# Nanobody contacts on a J domain-containing protein

The target is a J domain-containing protein from a Verrucomicrobiae bacterium.

Target sequence: MEAKGQETFDAFVVLDLDRRLDRPDEEIEAAWQKLSRESHPDAEGGDAEKSADANRARSILLSPAGRLRHWLTLHGVEVPRQNAIDSDLMTRFTEVGAALANADDVLKRRAAANSALGRALLAEPAFAAQQSIQQLLGQLQRERLAVTGQFSTFDAAAHKGEFAAAIAALHRLGFLEKWESQCRERLLAFLTES

Starting nanobody, numbered sequentially from its first residue: QVQLQESGGGVVGPGGSLRLACAFSGRTDDIFLIAWFRQTPGEERDFVAAIFWDNDITSYGDFVEGRFTITRDNAKNTVNLQMNFLKPEDTADYYCAAFTEDSSGNQYLYWGQGTQVTVSS

This is the structural model for those sequences.
Amino acid sequence: MEAKGQETFDAFVVLDLDRRLDRPDEEIEAAWQKLSRESHPDAEGGDAEKSADANRARSILLSPAGRLRHWLTLHGVEVPRQNAIDSDLMTRFTEVGAALANADDVLKRRAAANSALGRALLAEPAFAAQQSIQQLLGQLQRERLAVTGQFSTFDAAAHKGEFAAAIAALHRLGFLEKWESQCRERLLAFLTES
Amino acid sequence: QVQLQESGGGVVGPGGSLRLACAFSGRTDDIFLIAWFRQTPGEERDFVAAIFWDNDITSYGDFVEGRFTITRDNAKNTVNLQMNFLKPEDTADYYCAAFTEDSSGNQYLYWGQGTQVTVSS
């Protein structure tokens, strides 16, 4: 959390972009590529600090949660650590928890299996666990895209000084991104353990 | 690991009250939220109430309609659910759940064994 920021890092300014949430990732990539090429330490007139700033700005703005948090910070909005959580998000949390627990159980049993028969008996549970995680990951990704689909609405609301919806969206993105990461970790574990 | 044990369930008439308790132990430093859910046979678990660990902010399922209150007792390591004006449709198994986040940002969900609430008409 930056103090009362008289000078704050502004990723939008670094990339010569207007302060707007609603833009495609391709715009951010193009701005970064242009600036990075011009400021590269090995280039004529390059600047290592500008190159590092460009990389940091890209990293912030390509993350939906990172972009939204940064944008809120630039508007001087203080984001609470925890916020009220609605029923659908709680329901999603239980679905994720169950899928991850089942995957972990199967992975543990597979790691303990000492025979070809033992491993063969786990093939169907392992396939089912992977399919469940993959389906859930797809649902989480769609929900994240639904949140980023609201970015134009948040941009418009900022003109009225209204940030409650954006704050709620940030907390939701935080859970979705963490759950997606955990789902991907389990899928990788199934692929790398034999 | 977090262990959870519910208590306080029972049989009550319509309009009655029950107080459920969720005792938690083990590695409790990572808890960020404790919640109650309920489940009837053949149904998915429904969210009842939650309390955030850092600031005691609470949330309730729509069907609660102000009838239930979730509170935290740090001295006893318990979270309580005061249930008033109970209706037959509140009959269910009630579960507490602990939501944790470790230092790497990984989140985990732990369940208790459940306690039965029956509201006989």

Every structure here is a computed model, and every verdict on binding was derived from such models, not from an experiment.

## CDR3 along the target's helices

The first variant combined L33I in CDR1 with N106R in CDR3. It was predicted to bind more tightly than the starting design and became the template. Leu33 had packed on the target's Met90, whereas Ile33 made only light contact with Met90 and Phe93. Asn106 had sat near Gln182 and Glu185 without engaging them firmly; Arg106 formed salt bridges with Asp104 and Glu185, despite lying close to the like-charged Arg186. Some packing by the binder's Phe52 and Gln107 was lost. The new charge pairing probably helped, though the two mutations were not separated.

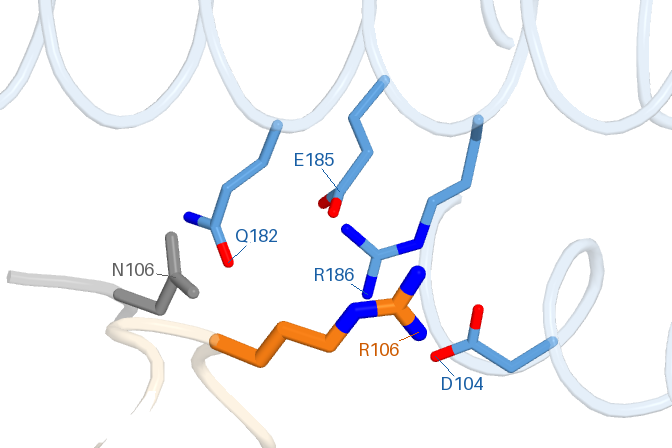
Close-up of N106R, with the old side chain in gray, the new one in orange and target residues Asp104, Gln182, Glu185 and Arg186 in blue. The close-ups each come from a single predicted structure, whose polar contacts are dashed; the discussion ignores those that don't recur across predictions.

The next variant carried E101Y and Q107V, both in CDR3. It scored far below the template, which was kept. In the template, Glu101 formed a salt bridge with the target's Lys178. Gln107 packed on Phe93 and Lys178, hydrogen-bonded to Trp179, and made a backbone hydrogen bond to Gln182. The variant's pose was too uncertain to read new contacts from. A likely reason is lost polar pairing: tyrosine lacks glutamate's negative charge, and valine's side chain cannot hydrogen-bond.

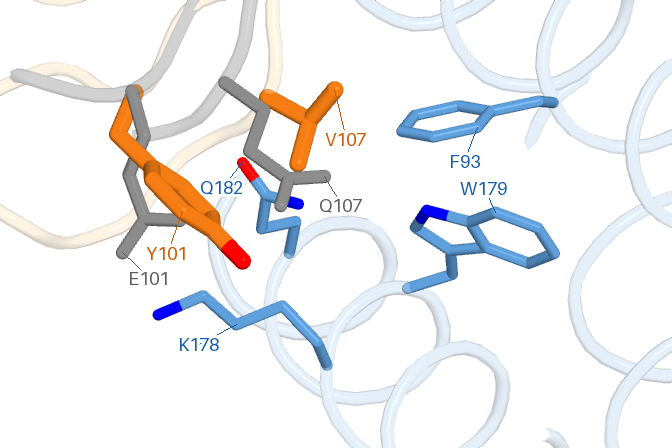
Close-up of Q107V and E101Y laid onto the earlier design's pose, with target residues Phe93, Lys178, Trp179 and Gln182.

Another variant joined I57D in CDR2 to L109F in CDR3. It was predicted to be deleterious, so the template stood. Ile57 had packed on the target's Gln82, but Asp57 held no steady contact. Leu109 had packed on Thr94 and Gly97; Phe109 kept Gly97 and exchanged Thr94 for Phe93. Gly105 and Gln107 gained backbone hydrogen bonds to Gln182 and Arg186, while the binder's Phe32, Phe37 and Phe47 each lost a packing contact. The bulkier Phe109 may have disturbed its neighbors, but Asp57 could equally have contributed.

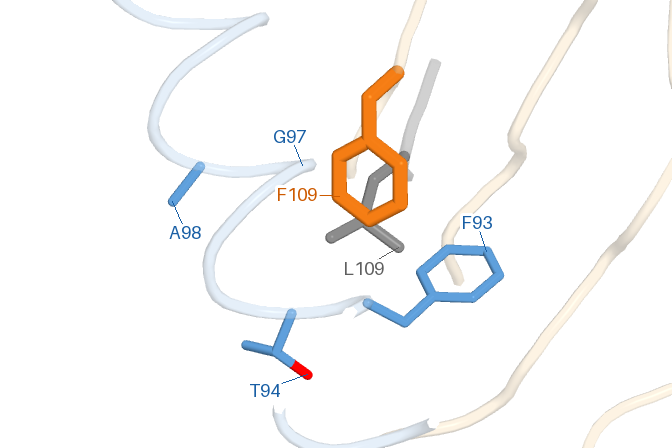
Close-up of L109F, with target residues Phe93, Thr94, Gly97 and Ala98.

## Phe93, Met90 and the Ile85 loop

F32I in CDR1 and S59I in CDR2 came next. Together they were predicted to be strongly deleterious, and the template did not change. Phe32 had packed on the target's Phe93. Ser59 had packed on Ile85 and used its side chain to hydrogen-bond to that residue's backbone. The model gave no trustworthy placement for the replacements. Isoleucine is not aromatic and its side chain cannot hydrogen-bond, so either site could plausibly have suffered.

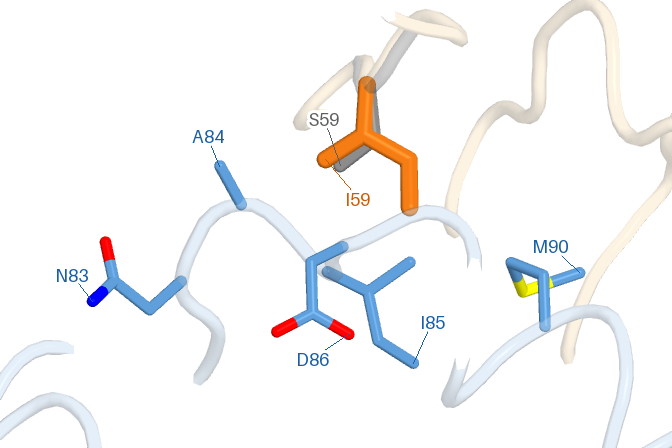
Close-up of S59I laid onto the earlier design's pose, with target residues Asn83, Ala84, Ile85, Asp86 and Met90.

A single mutation followed in CDR3: F99N. The variant scored far below the template, which was retained. Phe99 had packed on the target's Met90 and Phe93, two hydrophobic side chains. No reliable pose emerged for Asn99. Because nothing else changed, the predicted loss belongs to this substitution, probably because a small, polar asparagine is a poor substitute for a large aromatic ring here.

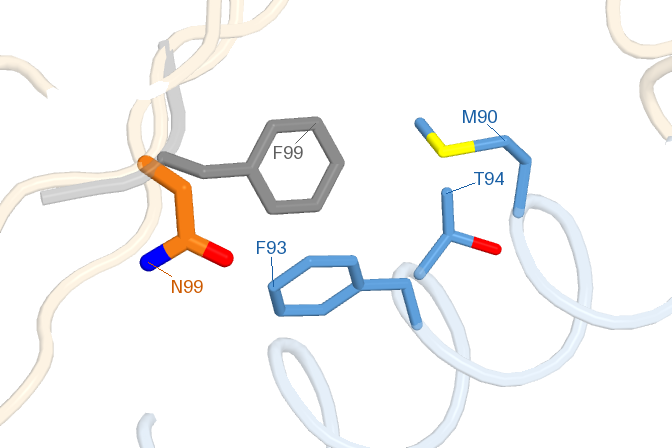
Close-up of F99N laid onto the earlier design's pose, with target residues Met90, Phe93 and Thr94.

A50I and F52M then changed two CDR2 positions. The pair was predicted to bind much more weakly, leaving the template in place. Ala50 had only skimmed Met90, while Phe52 had packed on Gln82 and Ile85. The variant's interface was not modelled with confidence. Isoleucine adds bulk at 50 and methionine removes an aromatic ring at 52; either might matter, and the pair cannot say which.

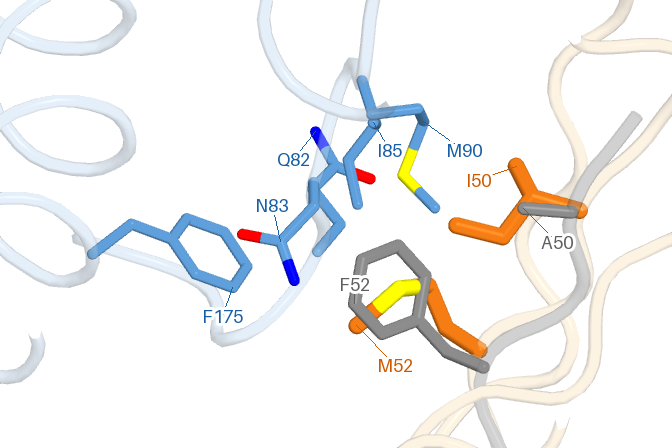
Close-up of F52M and A50I, with target residues Gln82, Asn83, Ile85, Met90 and Phe175.

## CDR2 beside Gln82

The following variant paired D56G with T58P, again in CDR2. It scored above the template and replaced it. Neither Asp56 nor Gly56 held a steady contact with the target, and Pro58 touched Ala84 as lightly as Thr58 had. The contacts therefore do not explain the predicted gain.

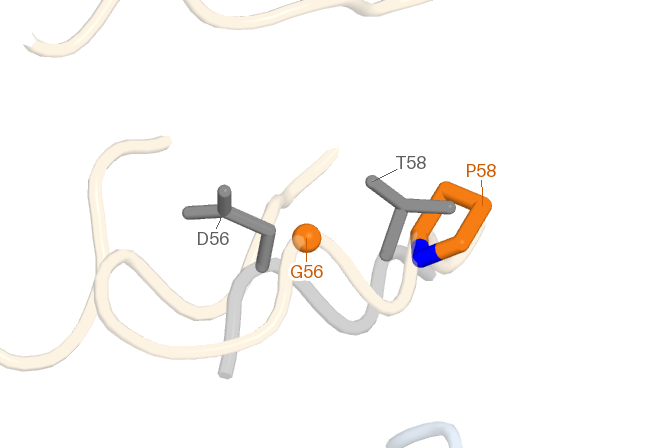
Close-up of T58P and D56G, where no target residue is close enough to be drawn.

N55S was made alone, in the same loop. It was predicted to be beneficial and became the new template. Asn55 had made only slight contact with the target's Gln82, whereas Ser55 hydrogen-bonded to it. The neighboring Asp54 also gained a hydrogen bond to Gln82. This added polar pairing is a reasonable explanation for the improvement.

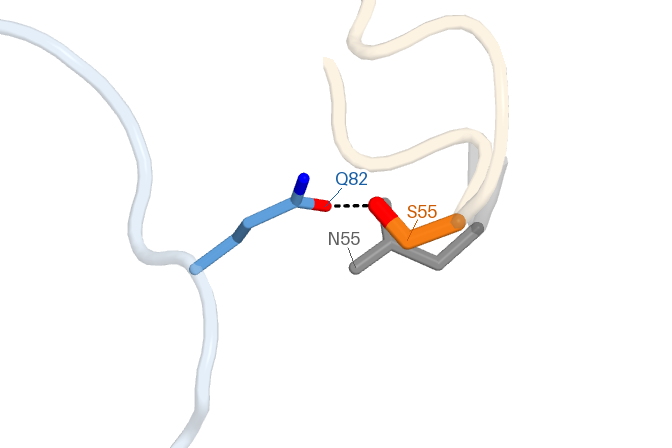
Close-up of N55S, with target residue Gln82.

## Aromatic packing and its polar neighbors

The next pair was A50V in CDR2 and F99L in CDR3. It scored far below the template, which remained in use. Val50 packed on Ile85 as well as Met90, the one residue Ala50 had packed on. Phe99 had packed on Met90, Phe93 and Thr94, but Leu99 kept only Phe93. Ile33 gained packing on Phe175, while Phe32 and Gln107 lost theirs on Phe93 and Gly105 lost its backbone hydrogen bond to Lys178. Leucine's smaller, non-aromatic side chain may account for the reduced coverage, although Val50 is not cleared.

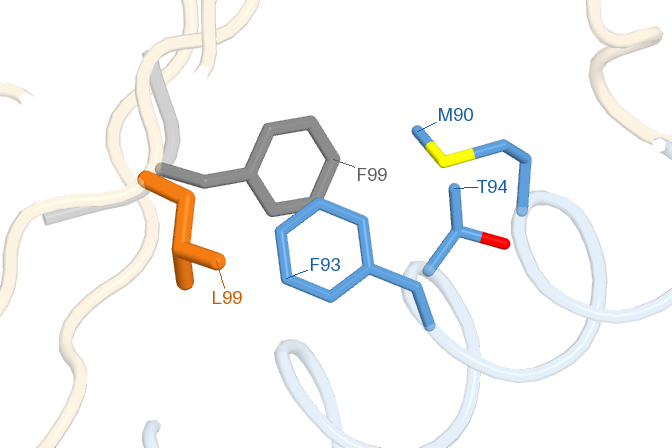
Close-up of F99L, with target residues Met90, Phe93 and Thr94.

F52Y and I57L altered CDR2 together. This variant was predicted to bind more weakly, so the template was unchanged. Tyr52 kept the packing of Phe52 on Gln82 and Ile85 and added a side-chain hydrogen bond to the backbone of Asn83. Leu57 kept Gln82 and added packing on Asn83. Ser59 and Glu101 also gained packing, on Ala84 and Lys178, while Gly105 lost its backbone hydrogen bond to Lys178. With more contacts gained than lost, the contact picture does not account for the result.

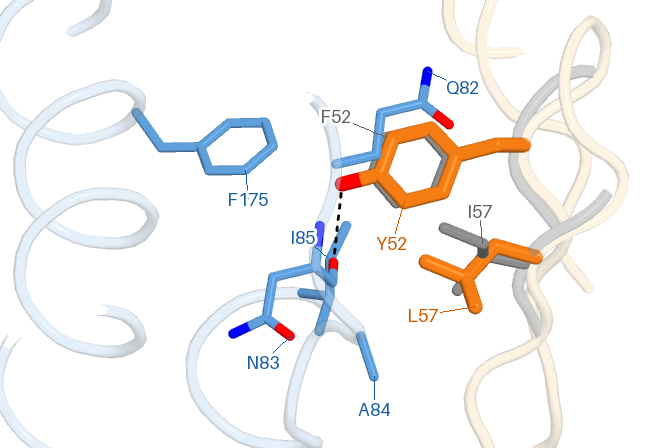
Close-up of F52Y and I57L, with target residues Gln82, Asn83, Ala84, Ile85 and Phe175.

In CDR3, F99G was combined with E101R. The outcome was predicted to be strongly deleterious, and the template was kept. Phe99 had packed on Met90, Phe93 and Thr94, and Glu101 had formed its salt bridge with Lys178. The new pose was not dependable. Glycine has no side chain to pack, and arginine would put a positive charge where glutamate had met a positively charged lysine; both changes plausibly hurt.

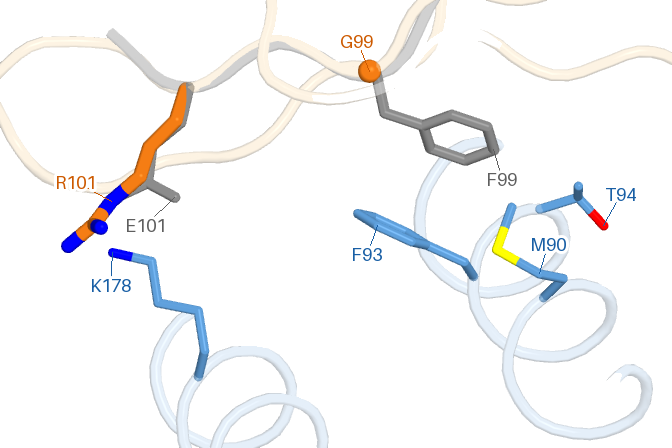
Close-up of F99G and E101R laid onto the earlier design's pose, with target residues Met90, Phe93, Thr94 and Lys178.

Another CDR3 pair was F99R and Q107M. It scored far below the template, which stayed. Phe99 had the same three packing partners as before. Gln107 packed on Phe93, Lys178 and Gln182, hydrogen-bonded to Trp179 and Gln182, and also made a backbone hydrogen bond to Gln182. No firm placement was predicted for the new residues. Arginine brings charge to a largely hydrophobic contact, and methionine cannot replace glutamine's side-chain hydrogen bonds, so the fault may lie with either or both.

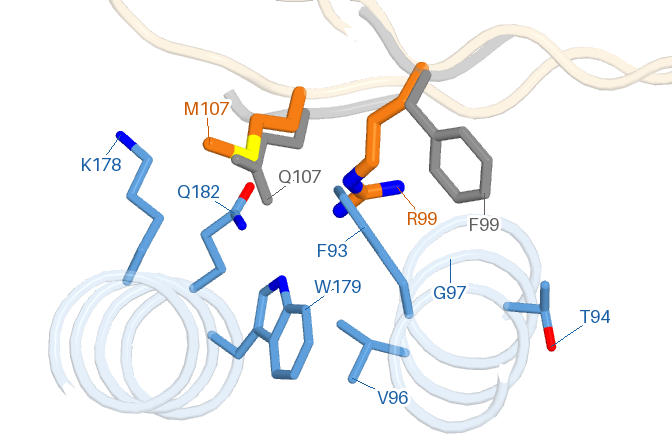
Close-up of Q107M and F99R laid onto the earlier design's pose, with target residues Phe93, Thr94, Val96, Gly97, Lys178, Trp179 and Gln182.

## Charge pairs at the edges

S59T in CDR2 was joined by R106E in CDR3. The variant was predicted to bind much more weakly, and the template held. Thr59 retained the side-chain hydrogen bond to the backbone of Ile85 but lost the packing on that residue. Arg106 had bridged Asp104 and Glu185; Glu106 instead paired with Arg186 and contacted Gln182, while sitting close to the like-charged Glu185. Phe52 gained packing on Asn83, and Gly105 lost its backbone bond to Lys178. Reversing the charge beside two acidic residues is a likely contributor.

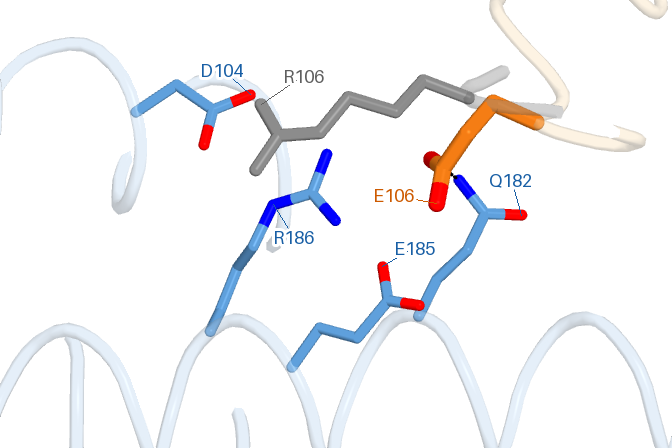
Close-up of R106E, with target residues Asp104, Gln182, Glu185 and Arg186.

F52L and D54F came together in CDR2. They were predicted to be strongly deleterious, so the template was not replaced. Leu52 still packed on Gln82 and Ile85, and added Asn83. Asp54 had formed a salt bridge with Arg81 and a hydrogen bond with Gln82; Phe54 held no steady contact. Elsewhere, Glu101 gained packing on Lys178, but Ser59, Gly105 and Gln107 each lost a contact. Loss of Asp54's charge is the plainer explanation, though Leu52 may have contributed.

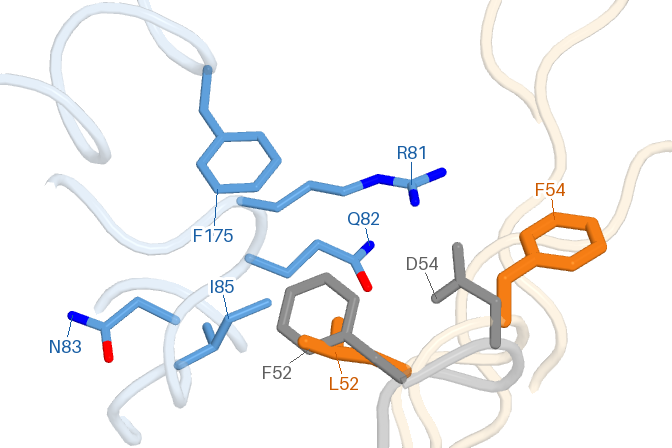
Close-up of F52L and D54F, with target residues Arg81, Gln82, Asn83, Ile85 and Phe175.

## From CDR1 across to Thr94 and Gly97

I33P in CDR1 was paired with L109T in CDR3. The variant scored far below the template, which was kept. Ile33 had lightly touched Ile85, Met90 and Phe93, while Pro33 packed on Phe93. Leu109 had packed on Thr94 and Gly97; Thr109 only brushed Phe93 and Gly97. Gly105 and Gln107 also lost contacts, with Lys178 and Phe93. Threonine's smaller, more polar side chain may have weakened the packing, but proline's effect cannot be separated.

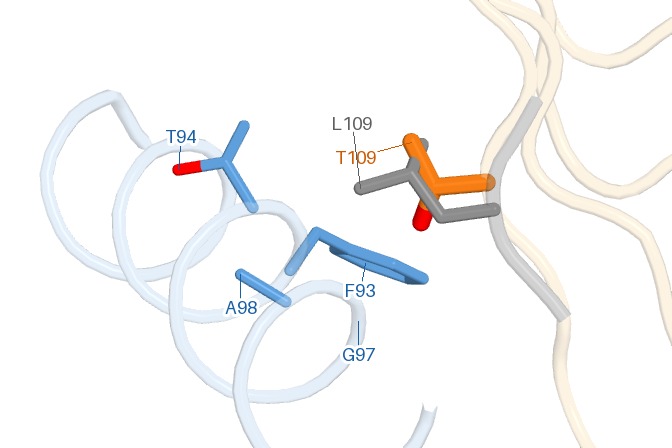
Close-up of L109T, with target residues Phe93, Thr94, Gly97 and Ala98.

A50P in CDR2 and Y108H in CDR3 formed the next pair. It was predicted to be strongly deleterious, and the template remained. Ala50 had packed on Met90, but Pro50 made only a faint contact with Ile85. Tyr108 had lain loosely against Asp104, and His108 held nothing steady. Asp54 and Ser55 lost their hydrogen bonds to Gln82, and Ile57 lost its packing there. Ile33, Phe52 and Gly105 gained contacts. Proline's rigidity may have disturbed CDR2, though the histidine was also present.

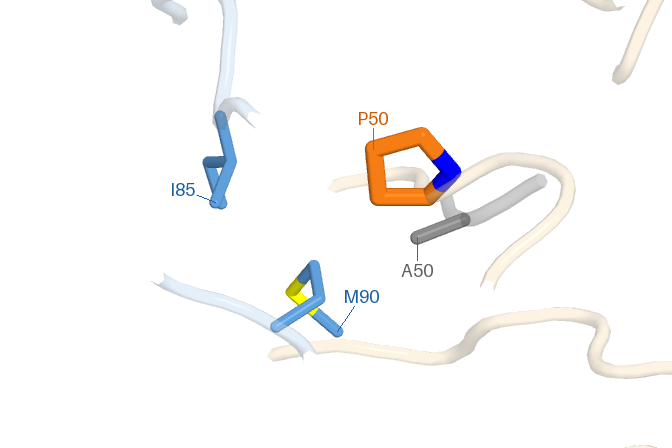
Close-up of A50P, with target residues Ile85 and Met90.

S59P in CDR2 was combined with F99W in CDR3. This variant, too, scored far below the template, which was unchanged. Ser59 had packed on Ile85 and hydrogen-bonded to its backbone; Phe99 had packed on Met90, Phe93 and Thr94. The model offered no secure pose for either replacement. Proline's side chain cannot make the serine's hydrogen bond, and tryptophan is larger than phenylalanine, so both are plausible causes.

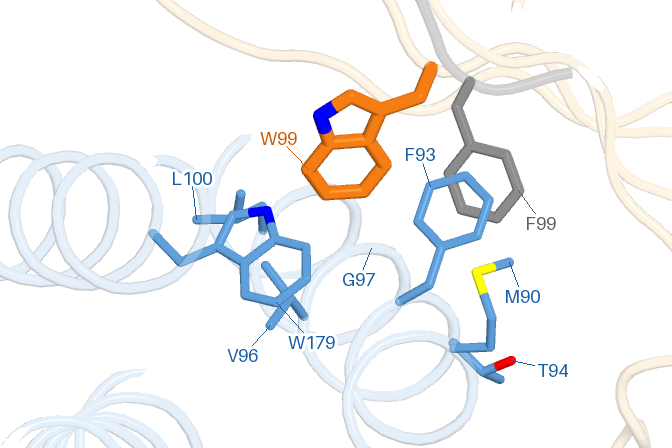
Close-up of F99W, with target residues Met90, Phe93, Thr94, Val96, Gly97, Leu100 and Trp179.

## The resulting interface

The best design was therefore the N55S variant, which also carried L33I, N106R, D56G and T58P. It was predicted to bind far more tightly than the starting nanobody, with a confidently modelled interface.

Best design: QVQLQESGGGVVGPGGSLRLACAFSGRTDDIFIIAWFRQTPGEERDFVAAIFWDSGIPSYGDFVEGRFTITRDNAKNTVNLQMNFLKPEDTADYYCAAFTEDSSGRQYLYWGQGTQVTVSS

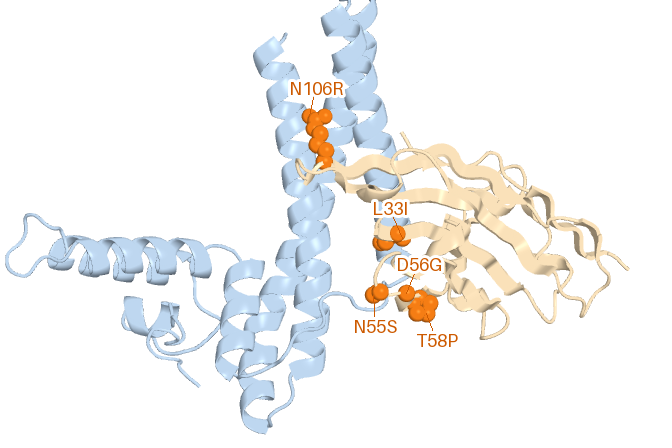
The whole final complex, with the target in pale blue, the binder in pale orange and the side chains that differ from the start as orange spheres.

## What this target wants from a binder

The predictions favor phenylalanine at position 99, against Met90, Phe93 and Thr94. Asparagine alone was strongly unfavorable there, and leucine, glycine, arginine and tryptophan all appeared in variants that fared far worse, though each had a partner mutation. Around this center, the evidence supports keeping Phe32, Phe52 and Leu109, and a small alanine at 50, but all of it comes from paired changes.

The rim appears to want matched polarity. Glu101 suits Lys178, Asp54 suits Arg81 and Gln82, and Arg106 suits Asp104 and Glu185; putting the opposite charge at 101 or 106 is best avoided. Gln107 offers hydrogen bonds that valine and methionine side chains cannot. Ser59 is worth keeping beside Ile85, since even threonine, which preserved the hydrogen bond, came in a much weaker predicted variant. Ser55 has the clearest support among the favorable changes, because it was made alone and gained a bond to Gln82. Gly56 and Pro58 are favored as a pair, for reasons the contacts do not reveal.

More contacts did not always mean a better prediction: Tyr52 with Leu57 added several and still scored lower. At this interface, the predictions favor preserving the aromatic center and its charge partners, and making small polar adjustments in CDR2.